Substitutions in an antibody Fv against a Burkholderia DUF6566 protein

The target was a DUF6566 domain-containing protein from Burkholderia.

Target sequence: MHASEMFMGHEIRVEATRNERGAWVAHVRIFRDGAPVDLPAPELVTPEWLTCDEALRGGLDQGRIMLKTHDR

Starting Fv, with heavy and light chains each numbered sequentially: VH: QVQLVQSGAEVKKPGASVKVSCKASGYTFSRQFINWMRQAPGQGLEWMGWIYTFTGITTYADKFQGRVTFTLDTSISTAYMELSRLRSDDTAVYYCAREDRAIPSGDVFDIWGQGTLVTVSS VL: DVVMTQSPLSLPVTLGQPASISCRSSQSLVYSDGVTYLHWYLQKPGQSPQLLIYEVSNRFSGVPDRFSGSGSGTDFTLKISRVEAEDVGVYYCMQSFHSPATFGQGTKLEIK

In silico complex, binder last:
Amino acid sequence: MHASEMFMGHEIRVEATRNERGAWVAHVRIFRDGAPVDLPAPELVTPEWLTCDEALRGGLDQGRIMLKTHDR
Amino acid sequence: QVQLVQSGAEVKKPGASVKVSCKASGYTFSRQFINWMRQAPGQGLEWMGWIYTFTGITTYADKFQGRVTFTLDTSISTAYMELSRLRSDDTAVYYCAREDRAIPSGDVFDIWGQGTLVTVSS
Amino acid sequence: DVVMTQSPLSLPVTLGQPASISCRSSQSLVYSDGVTYLHWYLQKPGQSPQLLIYEVSNRFSGVPDRFSGSGSGTDFTLKISRVEAEDVGVYYCMQSFHSPATFGQGTKLEIK
Repeated sequence: MHASEMFMGHEIRVEATRNERGAWVAHVRIFRDGAPVDLPAPELVTPEWLTCDEALRGGLDQGRIMLKTHDR
Repeated sequence: QVQLVQSGAEVKKPGASVKVSCKASGYTFSRQFINWMRQAPGQGLEWMGWIYTFTGITTYADKFQGRVTFTLDTSISTAYMELSRLRSDDTAVYYCAREDRAIPSGDVFDIWGQGTLVTVSS
Repeated sequence: DVVMTQSPLSLPVTLGQPASISCRSSQSLVYSDGVTYLHWYLQKPGQSPQLLIYEVSNRFSGVPDRFSGSGSGTDFTLKISRVEAEDVGVYYCMQSFHSPATFGQGTKLEIK
């Protein structure tokens, strides 16, 4: 399950997968001009969601926060 | 139609706190960045920080860290700014503003509230 | 913090004449993607600021084409080709490249 969004000149790509507990987890990647950008995550705990759709939306929220807190 | 409407002017004494409201209408409030600025009388604008209206995650300018708190009431599409331990040099007009999500550079404010005058006098 | 310096601070202009406002940043505002993080706002008397130009030269929706922006690096200019009465107010440049976002001190445009 995938979602993507353009935000602040970057593409936020999210993939949602099920973990060993059956919960949904979001995997967030940031791209600029097609090339991956390594940005620090704001937290150490990986959120879990009940549905794939919630995980995709949460991953987009995480990507937006990562970009807003990124020092240019 | 799209607007941010702020609470009315306030007069406070040094050491008190103030809480300014910023109500959105005409657009989807959630998943937006609301920024706060202030403008002392006869002076320029100063950025105070932002809040993300879905998660409530905040960033505060270093100058205000420890004295300012941004909060939300999503049921009424409203953001709040609370500034504590007020001093006379906190006298200013306080603005909320919505960040335009389409502009690549970010941190560009397309809709501003009307401003809230906070006067701190001894 | 990035210091934004505007010139002049007071700008009396004859109606119908051109006006020019300078803004200088203490650091380059150009990122490696070629985007320059310099914007202009107008605060009309008794109003909140309104977005005028973003990213040096792009007019925001509804802004008349008599407004133009130019510049690069650290030196930027806002021009009004023919000043109208509605253009009165204080003009601010703002950088959004480095946190915190910072504004120039303002240029007050008046009709003389």

All structures and binding outcomes described here were predicted by computation, and none was measured in an assay.

1. Heavy R31N replaced a CDR-H1 arginine that formed a salt bridge with target D61 while lying near the like charges of target R57 and R64. The variant's predicted grip was looser than that of the starting design, which remained the current lead. Asparagine still touched R57 and hydrogen-bonded to D61, suggesting that the ion pair had been worth more than the nearby repulsion cost.

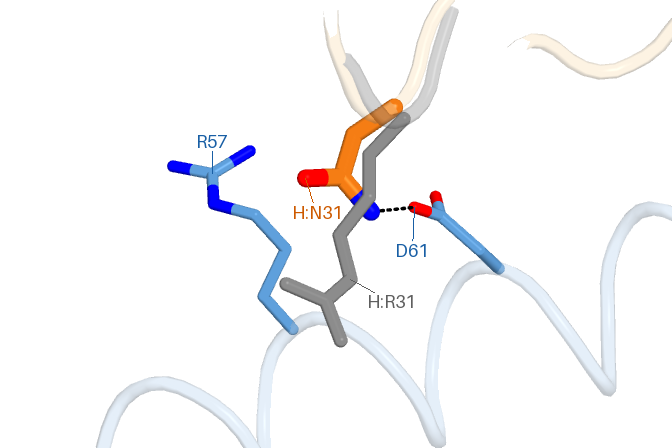
Heavy R31N near target R57 and D61, with the old binder laid onto the new pose, the old side chain gray, the new one orange and target residues blue. These views use one predicted model apiece and draw its polar contacts as dashes; the text counts only contacts that most of the models share.

2. Light S99I/A101P changed CDR-L3 residues that had no steady target contact. The predictions suggested that the pair might render the binder more potent, and it became the current lead. Isoleucine rested against target T69 and D71, its backbone hydrogen-bonding to D71, while proline made no lasting contact. Added packing or a stiffer loop could have been responsible.

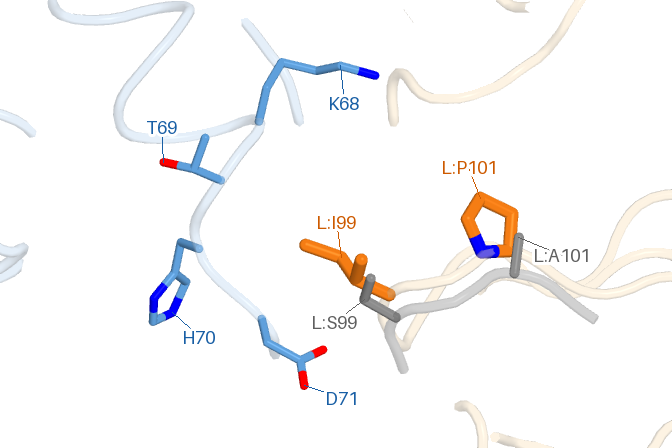
Light S99I/A101P with target K68, T69, H70 and D71.

3. Heavy E99K/light I99N altered a CDR-H3 glutamate paired with target K68 and the isoleucine beside target T69 and D71. The expected effect on affinity was strongly detrimental. Lysine lay against target F7 and the salt bridge disappeared, while asparagine hydrogen-bonded to target H70 and D71 without isoleucine's packing. Charge reversal beside K68 was a plausible cause, though it was not isolated.

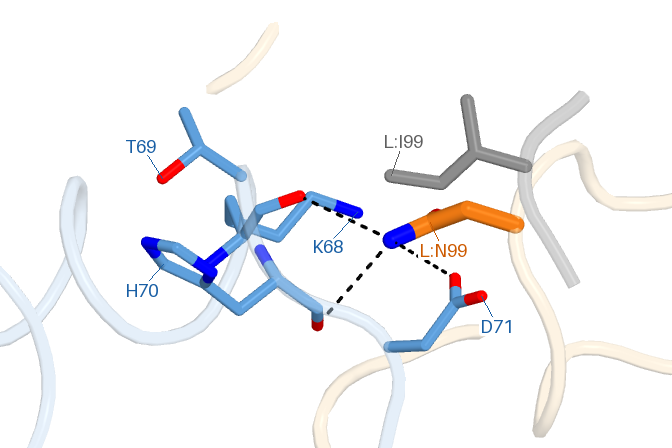
Light I99N with target K68, T69, H70 and D71.

4. Heavy R31M/D107T replaced the arginine paired with target D61 and a CDR-H3 aspartate paired with target K68 and R72. Introduced together, they compromised the modelled affinity. Methionine touched only target R57, and threonine hydrogen-bonded to K68. These neutral contacts were probably poor replacements for salt bridges.

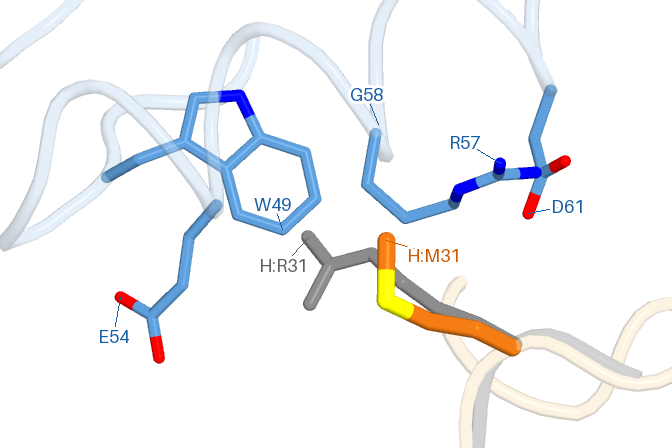
Heavy R31M near target W49, R57 and D61, with the old binder laid onto the new pose.

5. Light V56A/H98S changed a CDR-L2 valine without steady target contact and a CDR-L3 histidine hydrogen-bonded to target D71. Predicted affinity rose above that of the current lead, and both were carried forward. Serine kept the bond, and alanine added no contact. Elsewhere, light Y31 gained target G9 and H10, and heavy T55 reached target I65 as heavy F33 and W50 left it. The benefit may therefore have been indirect.

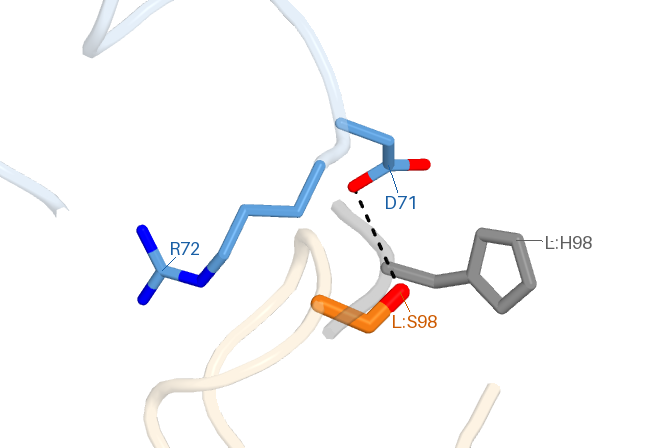
Light H98S with target D71 and R72.

6. Heavy T55N/light I99Y replaced a CDR-H2 threonine lying on target I65 and the isoleucine that now spanned target T69, H70 and D71. The variant's computed grip was looser than before. Asparagine only grazed I65, tyrosine hydrogen-bonded to target K68, and light S98 lost its bond to D71. Reduced packing at either site could explain the decline.

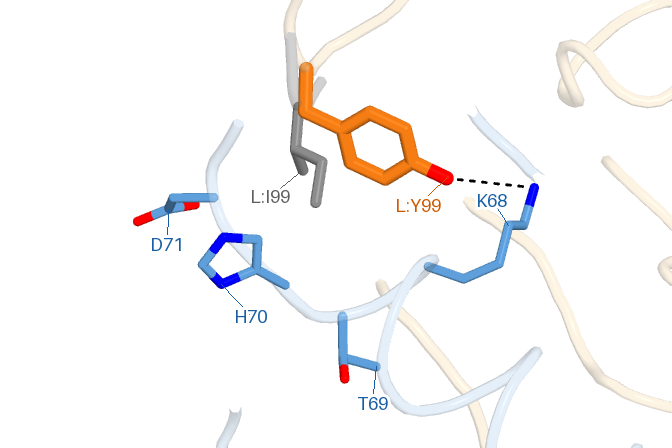
Light I99Y with target K68, T69, H70 and D71.

7. Heavy S30T/light I99Y changed a CDR-H1 serine with no steady contact, along with the same isoleucine over target T69 to D71. The modelling indicated that this might render the binder less potent than the current lead. Threonine remained uninvolved, and tyrosine again traded isoleucine's contacts for a bond to target K68. The recurrence suggested that the large ring fitted poorly, although I99Y was never tested alone.

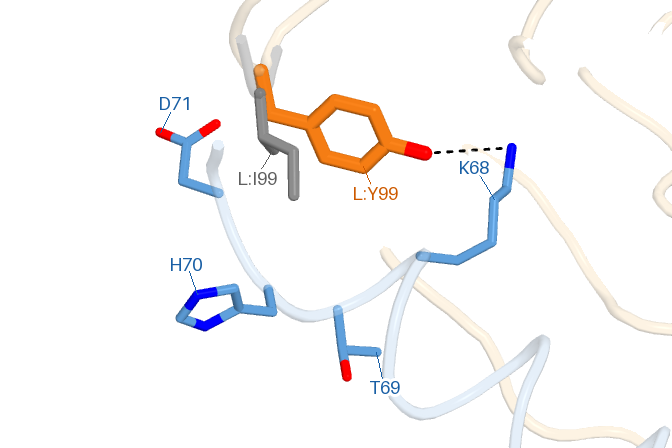
Light I99Y beside target residues K68 to D71.

8. Heavy G106I added a branched side chain to a CDR-H3 position that had only brushed target F7 and M8. The predicted effect on affinity was severely detrimental. Isoleucine met target M8, H10 and L67, but the pose shifted and heavy P104 lost its backbone hydrogen bond with M8. Glycine's small size or flexibility probably allowed the loop to seat closely.

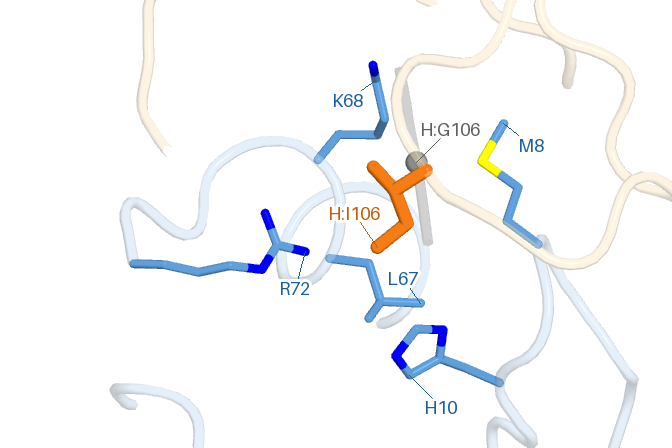
Heavy G106I near target M8, H10 and L67, with the old binder laid onto the new pose.

9. Heavy T59Y enlarged a CDR-H2 residue that scarcely reached target T69. Introduced into the current lead, it improved the computed affinity and was retained. Tyrosine lay against T69, although light I99 no longer packed against target D71. The ring probably filled a gap beside the target helix that threonine was too short to span.

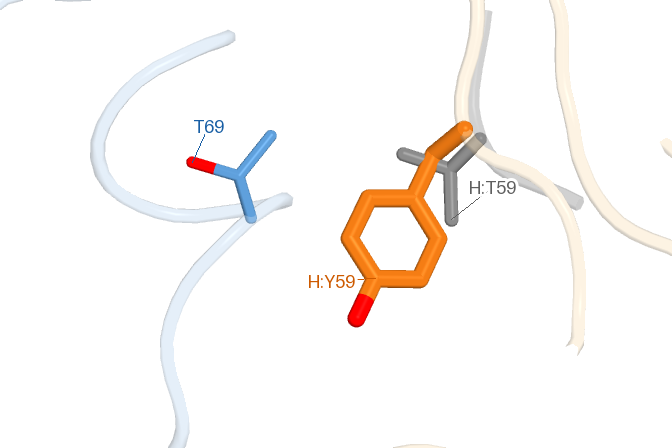
Heavy T59Y with target T69.

10. Heavy F54Y added a hydroxyl to a CDR-H2 ring resting on target W49. Predicted affinity stayed about level with the current lead, which was kept. Tyrosine left W49 and only skimmed target D61, suggesting that this aromatic contact contributed little.

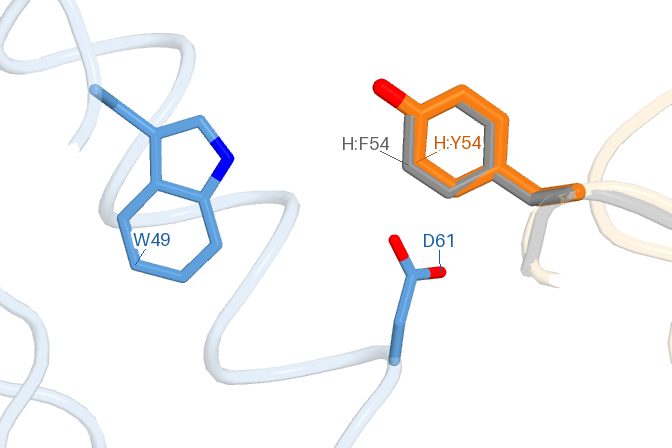
Heavy F54Y with target W49 and D61.

11. Heavy R101K/D107I changed a CDR-H3 arginine near target R64 and the aspartate paired with target K68. The variant's modelled grip was far looser than before. Lysine kept a positive charge near R64, while isoleucine hardly reached K68. Leaving K68 beside a nonpolar side chain was probably costly, though R101K may also have contributed.

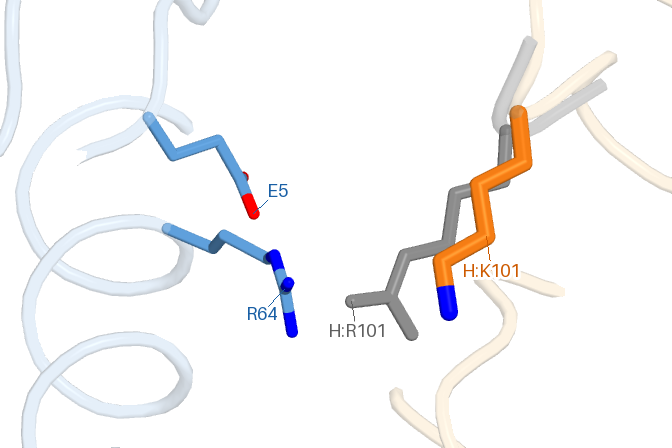
Heavy R101K with target E5 and R64.

12. Light Y31F removed the hydroxyl from a CDR-L1 tyrosine that contacted target G9, H10, R32 and R72 and hydrogen-bonded to H10 and R32. It was predicted to leave the binder about equally potent, and was not adopted. Phenylalanine preserved the packing without the hydrogen bonds, implying that the ring mattered more than its hydroxyl.

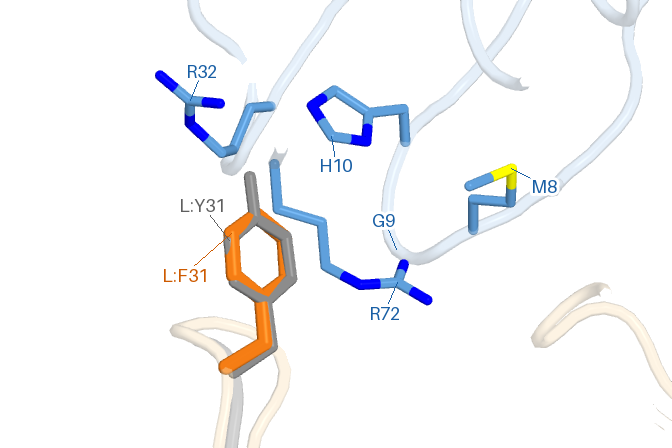
Light Y31F with target G9, H10, R32 and R72.

13. Heavy Y52R/S105K replaced a CDR-H2 tyrosine that touched target I65 and hydrogen-bonded to target D61 and R64, and a CDR-H3 serine at the fringe of target M8 and R72. The expected effect on affinity was strongly detrimental. The complex could not be modelled reliably, so no contacts explained the result. Adding positive charge near target arginines was one possible cause.

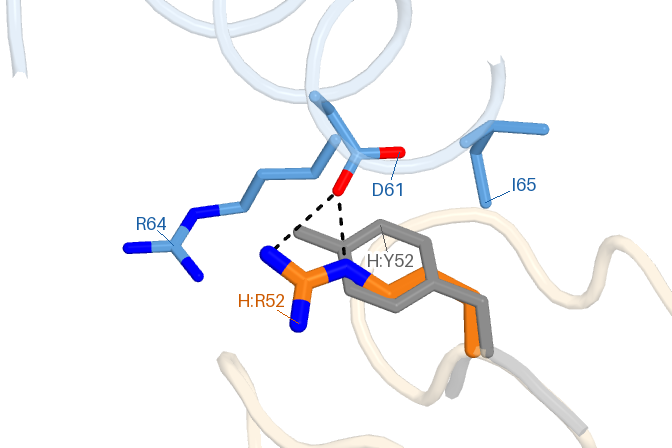
Heavy Y52R with target D61, R64 and I65.

14. Heavy R31Y/W50D replaced the arginine paired with target D61 and a CDR-H2 tryptophan lying across target K68 and T69. Introduced together, they greatly compromised the predicted affinity. The binder's placement was too uncertain to assign new contacts, but losing both the ion pair and the broad aromatic surface may have been responsible.

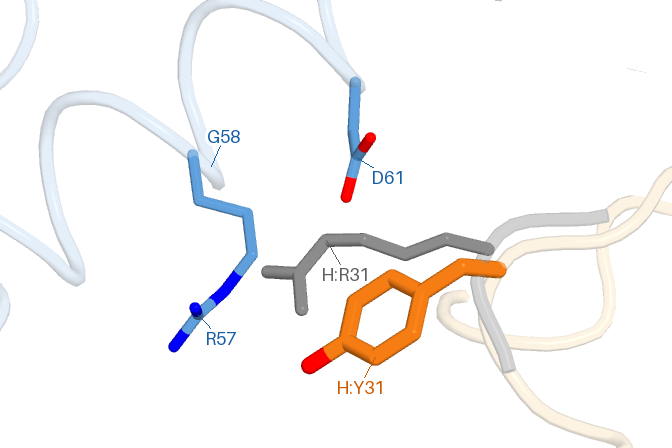
Heavy R31Y with target R57, G58 and D61.

15. Light Y31E/S98N changed the ring among target G9, H10, R32 and R72 and the serine bonded to target D71. Computed affinity sank below that of the current lead. Glutamate engaged only R32, forming a salt bridge, and asparagine touched D71 without the hydrogen bond. The new ion pair apparently could not offset the combined losses.

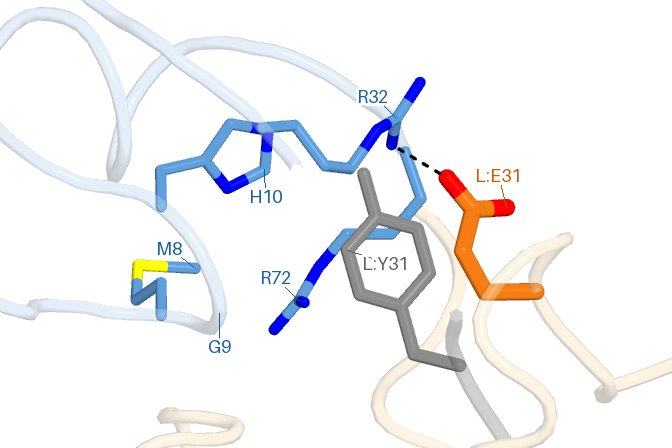
Light Y31E with target G9, H10, R32 and R72.

16. Heavy E99W/light S96W replaced the glutamate paired with target K68 and a CDR-L3 serine whose backbone bonded to target R72. The variant's predicted grip was much looser than before. Heavy W99 met target F7, while light W96 lay against K68 and kept the backbone bond. Heavy D107 also lost its salt bridge to K68, suggesting that the bulky rings had disrupted the acidic site around that lysine.

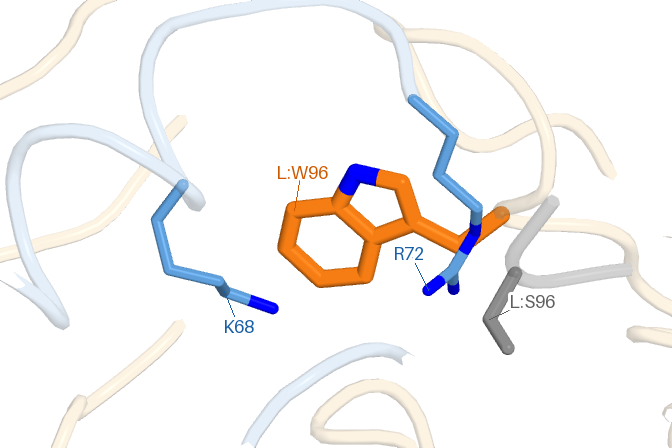
Light S96W with target K68 and R72.

17. Heavy R31N was applied again, now to the current lead, where the arginine still paired with target D61. The predictions suggested that it might render the binder less potent. As in step 1, asparagine hydrogen-bonded to D61 and heavy R101 took over the salt bridge, a rearrangement that apparently did not compensate.

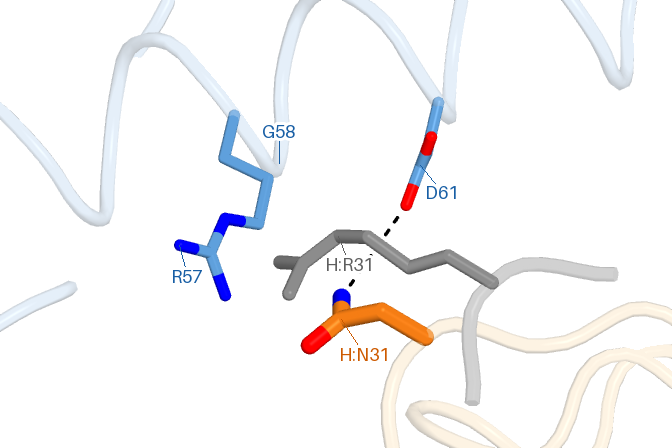
Heavy R31N with target R57, G58 and D61.

18. Heavy W50D alone replaced the tryptophan covering target K68 and T69. The computed effect on affinity was strongly detrimental. Aspartate formed a salt bridge with K68, but the tryptophan's packing vanished and light I99 lost contact with target H70. With heavy E99 and D107 already pairing with K68, another acid probably offered much less than the indole surface had.

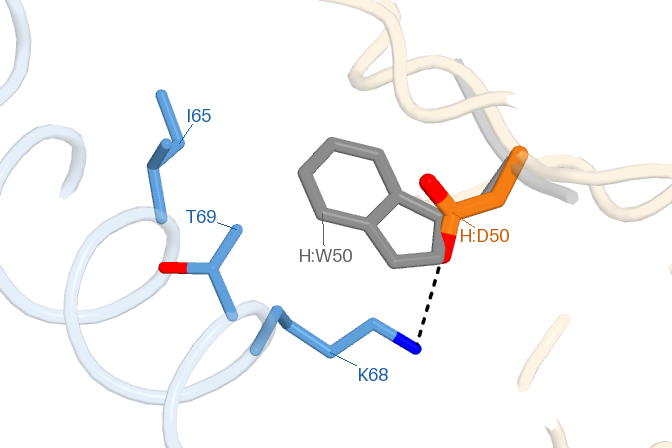
Heavy W50D with target I65, K68 and T69.

The best design overall was that of step 9, which carried heavy T59Y and light V56A/H98S/S99I/A101P. Its predicted binding was far better than that of the starting design, and its interface was modelled with confidence.

Final sequence: VH: QVQLVQSGAEVKKPGASVKVSCKASGYTFSRQFINWMRQAPGQGLEWMGWIYTFTGITYYADKFQGRVTFTLDTSISTAYMELSRLRSDDTAVYYCAREDRAIPSGDVFDIWGQGTLVTVSS VL: DVVMTQSPLSLPVTLGQPASISCRSSQSLVYSDGVTYLHWYLQKPGQSPQLLIYEASNRFSGVPDRFSGSGSGTDFTLKISRVEAEDVGVYYCMQSFSIPPTFGQGTKLEIK

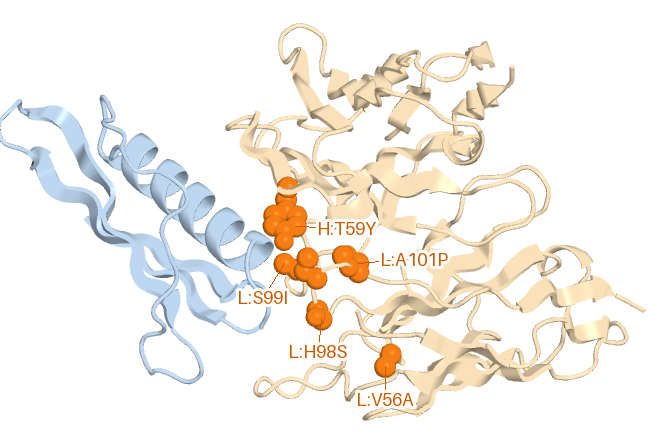
The whole final complex, with the target pale blue, the binder pale orange and side chains that differ from the start shown as orange spheres.

Taken together, the predictions favored a binder that combined charge pairing with packing along the target helix from D61 to T69. Target K68 was best served by acids at heavy 99 and 107 and tryptophan at heavy 50, and target D61 by arginine at heavy 31 and tyrosine at heavy 52. Tyrosine at heavy 59 extended the packing to target T69. Against the target's loops, the predictions favored an aromatic ring at light 31, isoleucine at light 99 and glycine at heavy 106. The preferences at heavy 52, 99 and 107 and light 99 were less certain because they rested on combined substitutions, as did those for light A56, S98 and P101.

The predictions were largely indifferent to a ring hydroxyl at heavy 54 or light 31. They disfavored removing the acids around target K68, adding positive charge near the target's basic residues, placing bulk at heavy 106, and giving up aromatic packing in exchange for a new salt bridge.